# Stepwise substitutions in a minibinder against a Cnuella takakiae NmrA-like protein

The starting design was a 91-residue minibinder that lay against an NmrA-like family protein from Cnuella takakiae, using two helices and an extended C-terminal segment. All structures and effects on binding reported here came from computation, not experiment.

Target sequence: MIPVFAGNAAETGVIVFPAQEGKASWVLREELAEAAAQVLNTEGHQNKTYPLTNITSVSFSDIAKEMSAVLGKEVEYKSPSVTQFEDIMKEAGVPQVYIGMFTMWATAETQDALELEDETLSSFLGRKPTTVKQFIELIYR

Starting binder: SELREKYRKEVEELAEEYFKEKGIELSPEEREIFVDYITYVFVYLAKLGLKKRIERQKRRIVERLAPTALLLVKISPPPGLAPVVYLRLPN

Here is the predicted structure of the unmutated complex.
Amino acid sequence: MIPVFAGNAAETGVIVFPAQEGKASWVLREELAEAAAQVLNTEGHQNKTYPLTNITSVSFSDIAKEMSAVLGKEVEYKSPSVTQFEDIMKEAGVPQVYIGMFTMWATAETQDALELEDETLSSFLGRKPTTVKQFIELIYR
Amino acid sequence: SELREKYRKEVEELAEEYFKEKGIELSPEEREIFVDYITYVFVYLAKLGLKKRIERQKRRIVERLAPTALLLVKISPPPGLAPVVYLRLPN
């Protein structure tokens, strides 16, 4: 399943999301869970806080480029204002709870609150985490 | 798989107890994020050979994982991916 905020970009050729050129460090949720299990299985982690990030960060511009390469067709990224995005989603019939979720995410991304690159996750996994490029290749091959 | 489905049911029950105990209200979609994350952790603990630890400590494990699971709920990431997440295991 392509990420919800990409919508039907594989069909439409466009990603519409109000994140501007903000970058985020994306991690498979399963890899977050694997790291947590490793931490629970070992000692020395009591009352410590760990950033679980990928070792790279990407923007939606980067995602569109990778999708274009994998799909063999042009995928563009367009970043409307938050208000324009909300209107688009509302007209498309998206429930308000999801609209609120997407706009909070986009705002965080534009503020670089989601851009952190660290090797802690990699060390807990004992390998490099799956990259967004690899994830896109798995979904679209 | 059967193991993931078994743990999912157990985590759903434990999560509901946790939500009632802490006075937390989540939508069905938010509960799914919470439960899904912790279920994956149970699956990975089992893969590490820790099934008996899960049986003994499942309530405590849910309580220790809940802060991170709630962070994931607050972020409301798309299925399959999450942005920066901070793991903290309280005592």

The binder's second and third helices covered the target helix spanning R29 to N41. A proline-rich binder loop ran past target W26 and W105, then led into a short strand paired with target Y50 and L52. Each round was compared with the running best, initially this design. Below, target residues are labelled as such, and all others belong to the binder.

## 1. V41A+L81V

The V41A+L81V change seemed to hurt predicted binding. In the second helix, V41 had rested against target A33 and A37, which alanine hardly reached. Loop residue 81 kept target W26 and L28 and gained V27, but lost F135. Both side chains were shorter, so poorer hydrophobic filling was a plausible cause.

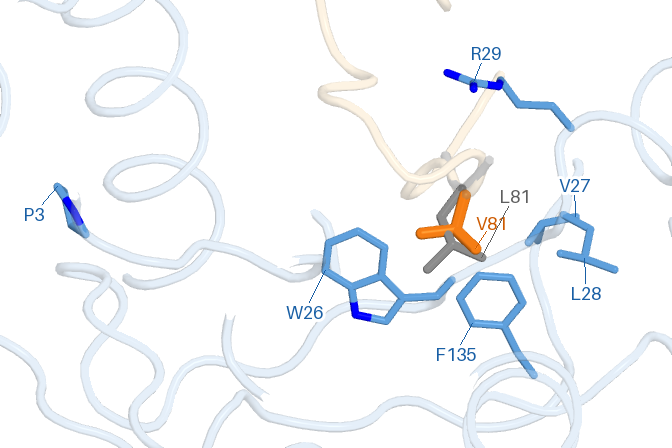
L81V near target W26, L28 and F135, with the old side chain gray, the new one orange and target residues blue. In every panel, a dashed line is a polar contact in that particular model; the text follows the consensus of the predictions, so the two can differ.

## 2. L48F+L87E

With L48F+L87E, the modelled binder ended up binding worse. F48, in the second helix, kept the leucine's contacts with target A37, Q38 and N41. On the strand, E87 retained the backbone hydrogen bond to target Y50 but gave up packing against target A36, V39, Y50 and L52. A carboxylate probably suited this nonpolar pocket poorly.

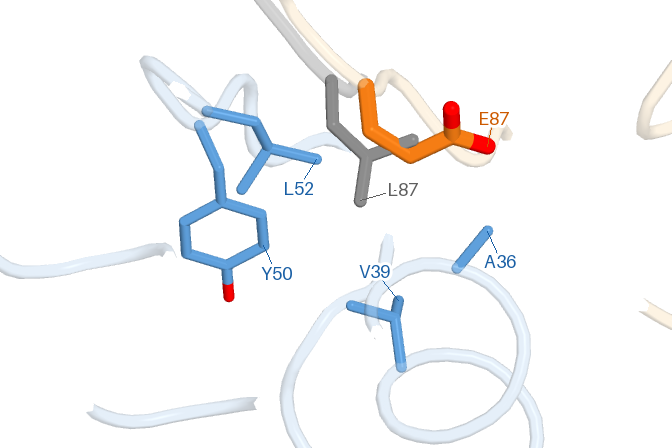
L87E beside target A36, V39, Y50 and L52.

## 3. Y37F+P79N

In the computational screen, Y37F+P79N was predicted to strengthen binding, and the pair was carried forward. F37, in the second helix, met target L32 and A33 as tyrosine had, without bringing a hydroxyl to that nonpolar surface. In the loop, P79 had only grazed target R29, whereas N79 touched target M1 and hydrogen-bonded to its backbone. Either substitution could have contributed.

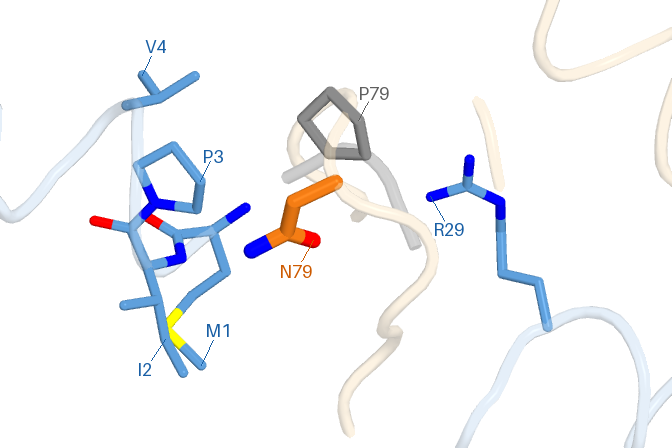
P79N near target M1 and R29.

## 4. R53N+P77F+N91L

Predicted binding after R53N+P77F+N91L was about the same, so the running best stood. In the third helix, N53 lost the arginine's hydrogen bond to the backbone of target L40. Loop residue F77 added target W26 to its contacts with target F5 and W105, while terminal residue 91 stayed peripheral. The gain and loss may have cancelled, or both may have been minor.

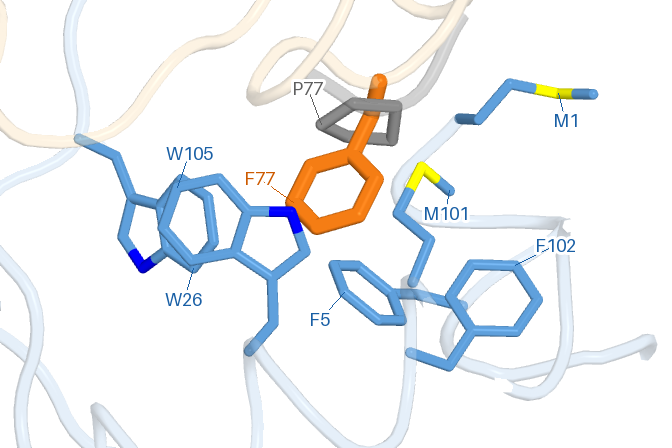
P77F among target F5, W26 and W105.

## 5. P77A+L87E

The P77A+L87E change seemed to hurt predicted binding severely. A77 still touched target F5 but lost target W105 and the backbone hydrogen bond to target R29. E87 again kept only its strand pairing, abandoning target A36, V39 and L52. This second setback with glutamate suggested that the pocket needed a hydrophobic occupant, although the loosened loop may have added to it.

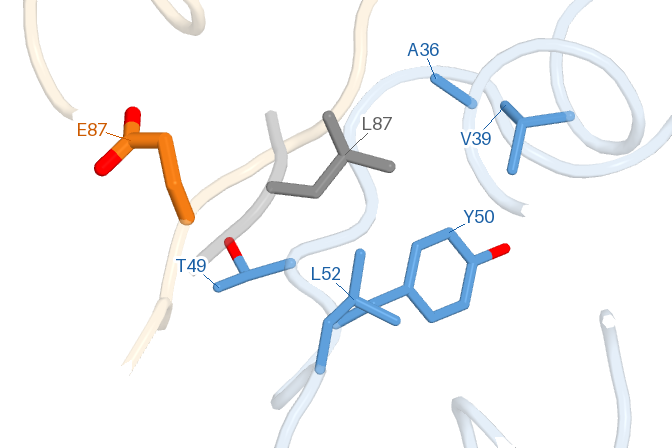
L87E near target A36, V39 and L52.

## 6. F37D+A82I

As for F37D+A82I, the binder was predicted to bind worse. D37 formed a salt bridge with target R29 but no longer covered target L32 and A33. Loop residue I82 kept its backbone bond to target V27 and reached target R29 and L32. These new contacts may not have repaid the loss of an aromatic ring from a nonpolar patch.

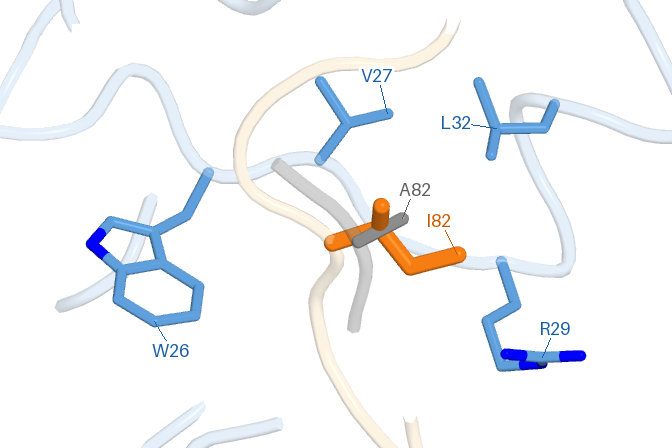
A82I beside target V27, R29 and L32.

## 7. I33Y+L89P

I33Y+L89P was predicted to weaken binding greatly. In the second helix, Y33 lay against target R29 as isoleucine had. Just past the strand, P89 kept target V39 but exchanged L40 for H45 and Y50, and the backbones of P77 and L81 lost their hydrogen bonds to target R29. Proline may have redirected the tail, although the bulkier tyrosine could also have disturbed the loop.

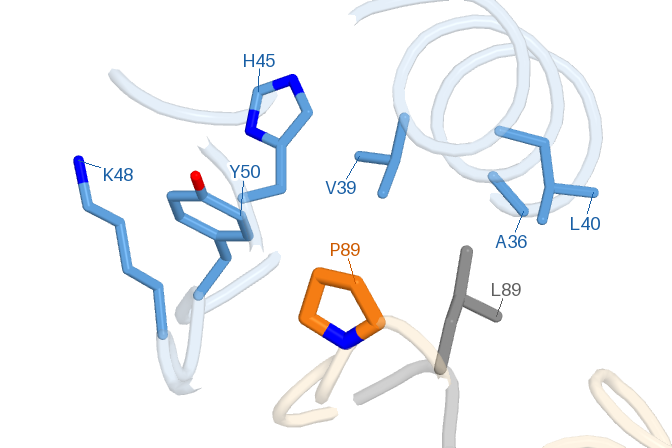
L89P near target V39, L40, H45 and Y50.

## 8. I33Q+K74Y+R88Q

Computed binding after I33Q+K74Y+R88Q was weaker. Q33 largely withdrew from target R29, and Q88, in the tail, only brushed target K48 and T49, where arginine had leaned on the latter. Y74, in the third helix, gained packing against target Y98 and M101. The losses may have outweighed this gain, but no substitution was isolated.

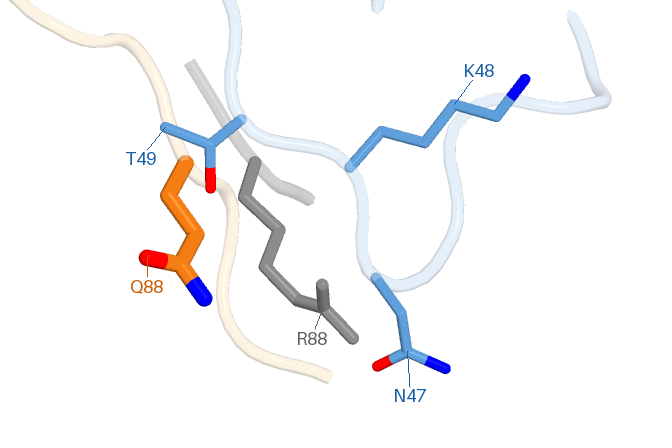
R88Q beside target N47, K48 and T49.

## 9. P77A+R88F

The P77A+R88F change seemed to do little to predicted binding. A77 lost target F5 and W105 but this time kept its backbone bond to target R29, while residue 88 shifted from target T49 to N47. That alanine was tolerated here pointed toward L87E as the main liability in round 5.

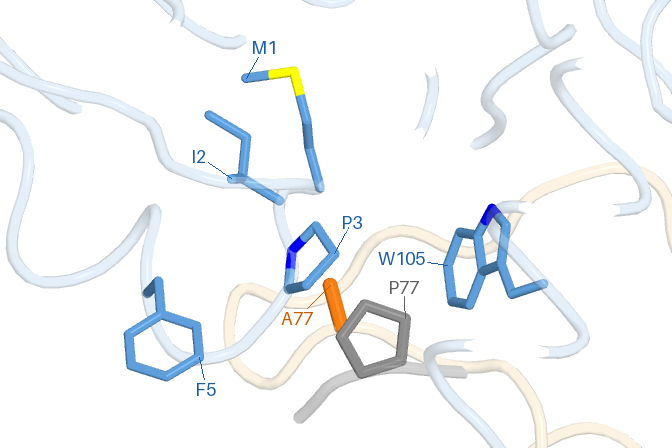
P77A near target F5 and W105.

## 10. E29L+E30Q+Y40D

With E29L+E30Q+Y40D, all in the second helix, the modelled binder ended up binding better and became the running best. L29 settled against target Y98, which glutamate had scarcely reached, and Q30 made a new contact with target M101. D40 gave up the tyrosine's hydrogen bond to target E30 and most of its contact with target E30 and A33. Removing two charges beside a hydrophobic patch plausibly outweighed that loss.

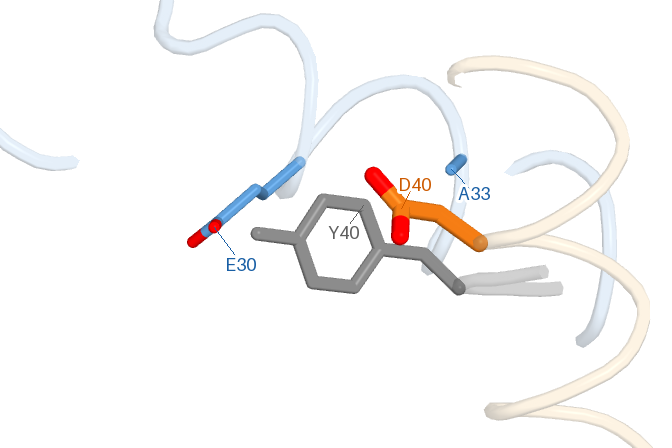
Y40D opposite target E30 and A33.

## 11. Y44K+G80H

The screen predicted that Y44K+G80H would leave binding essentially unchanged. In the second helix, K44 lost the tyrosine's contact with target A33 but formed a salt bridge with target E34. Loop residue H80 kept the backbone bond to target R29 and added contact with target F135. Neither addition produced a net gain.

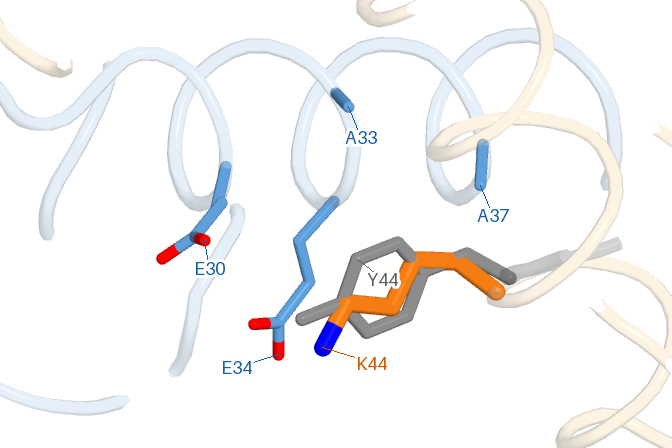
Y44K near target A33 and E34.

## 12. S27W+N91H

Predicted binding after S27W+N91H was much the same. In the loop preceding the second helix, W27 reached target Y98 as well as V97, which serine had already touched. H91 merely skimmed target Q46 and N47. Extra aromatic bulk at these edges apparently offered little.

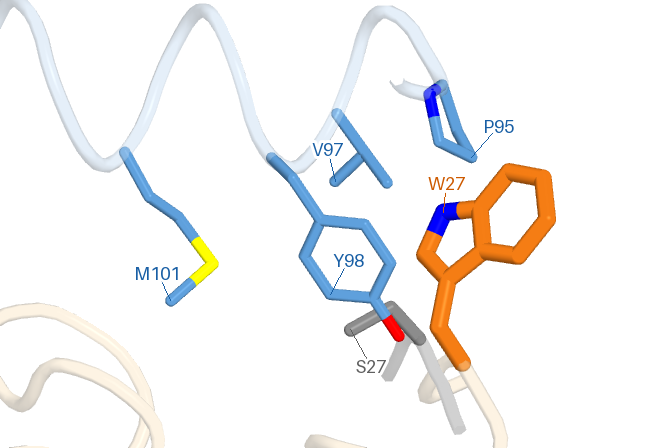
S27W beside target V97 and Y98.

## 13. L29E+K74L

The L29E+K74L change seemed to hurt predicted binding. Restoring glutamate at position 29 removed the contact with target Y98, while residue 74 had only marginal contacts before and after. This supported a role for L29 in the gain of round 10, although K74L could have shared the responsibility.

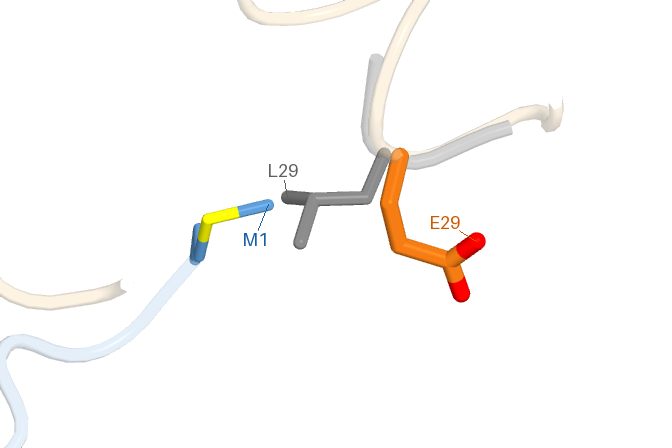
L29E with target M1 drawn and the old binder superimposed on the new pose.

## 14. I61L+P78Y+R88N

As for I61L+P78Y+R88N, the binder was expected to bind about as well as before. L61, in the third helix, sat closer against target L40, and loop residue Y78 added target M1 and V4 to its contact with target F102. Residue 88 remained marginal. The L81 backbone lost its hydrogen bond to target R29, possibly offsetting the added packing.

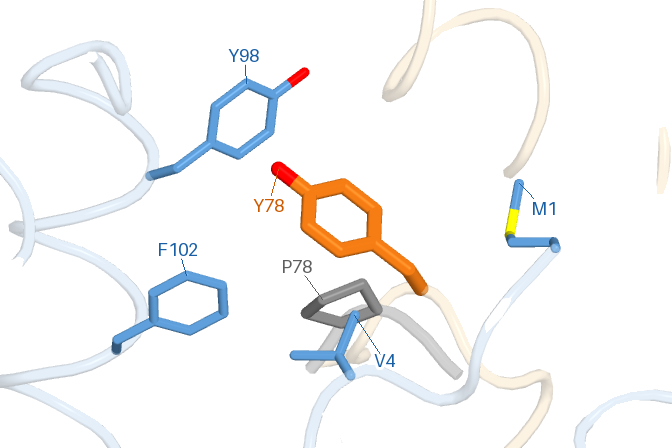
P78Y near target M1, V4 and F102.

## 15. V84P+L89I

V84P+L89I was predicted to strengthen binding, and both substitutions were retained. Just before the strand, P84 kept the valine's contacts with target T53, L114 and L116, and its ring may have stiffened the backbone in a suitable shape. I89 added target A36 to the leucine's contacts with target V39 and L40, although L87 lost target V39. The separate contributions were not resolved.

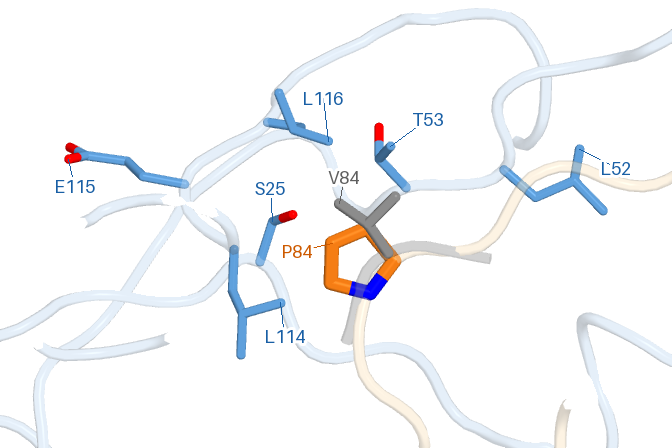
V84P against target T53, L114 and L116.

## 16. K74V+G80Y

Computed binding after K74V+G80Y was weaker. Residue 74 stayed at the fringe near target M101. Y80 kept the backbone bond to target R29 and reached target F135, much as histidine had without penalty in round 11. L87 lost target A36, but the contacts at the substituted positions did not explain the decline.

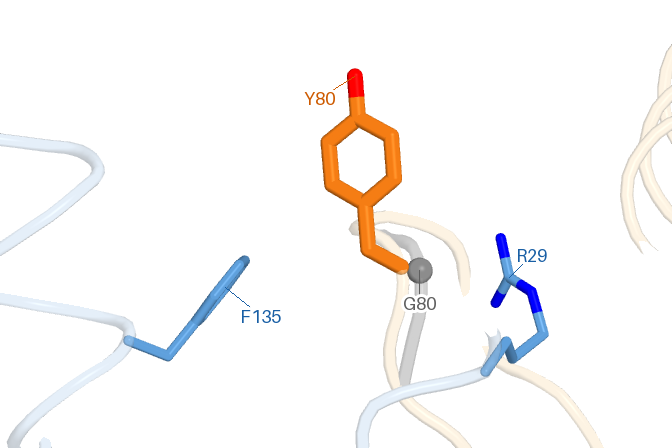
G80Y beside target R29 and F135.

## 17. R53Q+R64Q+V73Q

The R53Q+R64Q+V73Q change, confined to the third helix, seemed to make no difference to predicted binding. Q53 lost the hydrogen bond to the backbone of target L40, while residues 64 and 73 remained in slight contact with target L40 and M101, respectively. Together with round 4, this suggested that the arginine's bond was dispensable.

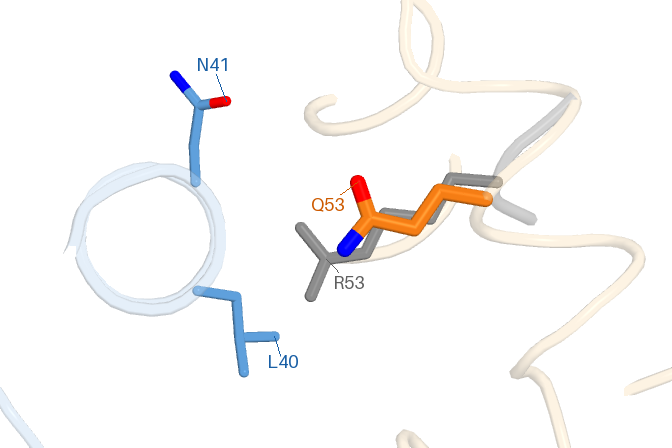
R53Q near target L40 and N41.

## 18. I61L+I89D

With I61L+I89D, the modelled binder ended up binding worse. D89 kept target V39 and gained contact with target H45 and a backbone bond to target K48, but left target A36 and L40. Residue 61 hardly touched the target in either form, and I61L had been tolerated in round 14. Replacing a hydrophobic anchor with a charge was therefore the likelier cause.

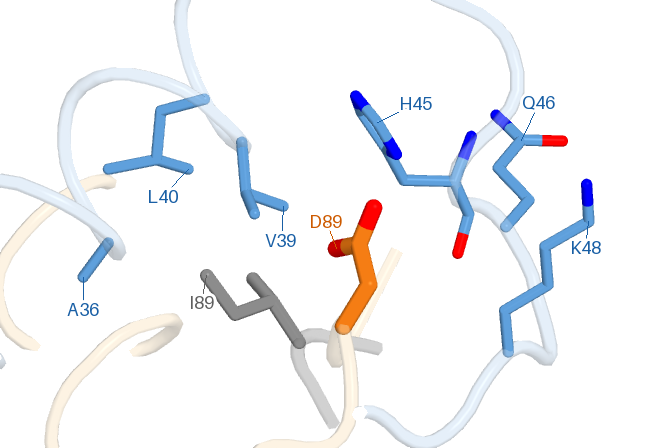
I89D near target A36, V39, L40, H45 and K48.

## 19. L50E+R88T

In the screen, L50E+R88T was predicted to leave binding about unchanged. At the start of the third helix, E50 touched target N41 as leucine had. T88 stayed against target N47 but hydrogen-bonded to target T49 instead. Both positions faced polar residues, which may explain their tolerance.

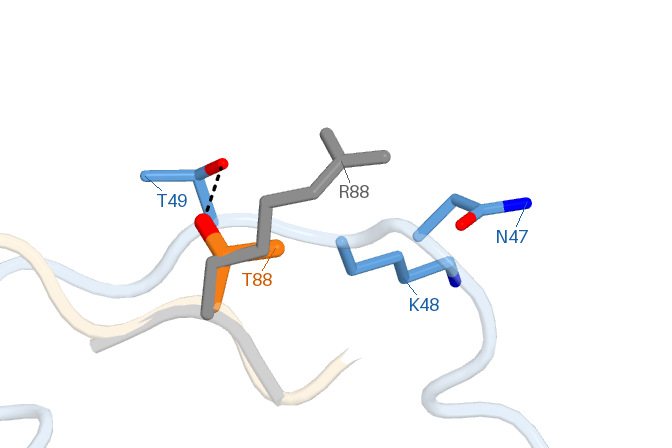
R88T beside target N47, K48 and T49.

## The final design and the target's preferences

The best design emerged from round 15 and carried E29L+E30Q+Y37F+Y40D+P79N+V84P+L89I. Its predicted binding was far better than that of the start, and its interface was modelled with confidence.

Final binder: SELREKYRKEVEELAEEYFKEKGIELSPLQREIFVDFITDVFVYLAKLGLKKRIERQKRRIVERLAPTALLLVKISPPNGLAPPVYLRIPN

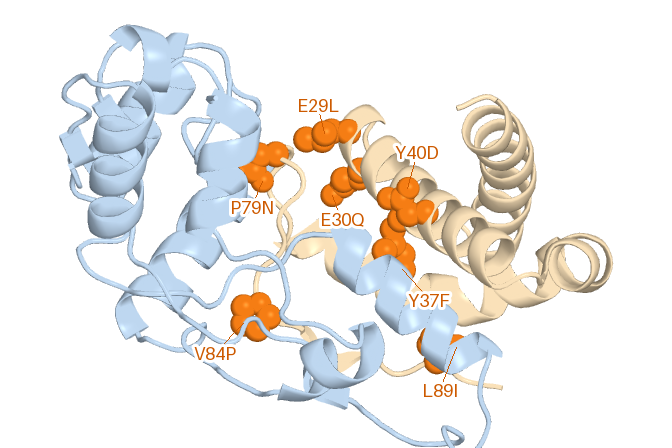
The final complex, with the target pale blue, the binder pale orange and side chains that differ from the start as orange spheres.

Because substitutions always came in groups, preferences at single positions remained inferences. The predictions favored hydrophobic coverage of target L32, A33, A36, A37, V39 and L40, with an aromatic ring at binder position 37, valine rather than alanine at 41, and aliphatic anchors at 87 and 89. They also favored leucine at 29 against target Y98, leucine at 81 reaching target F135, and proline at 84 against target T53, L114 and L116. Backbone hydrogen bonds from G80, A82, V85 and L87 to target R29, V27, L52 and Y50, respectively, aligned the extended segment.

The predictions disfavored acidic residues at 29, 37, 87 and 89, even where they made new polar bonds, and proline at 89 accompanied a large loss. Every round that replaced K74 also fared worse, though the contacts gave no clear reason. Positions 44, 50, 53, 88 and 91 accepted changes with little predicted effect, and larger side chains at the rim brought no net benefit.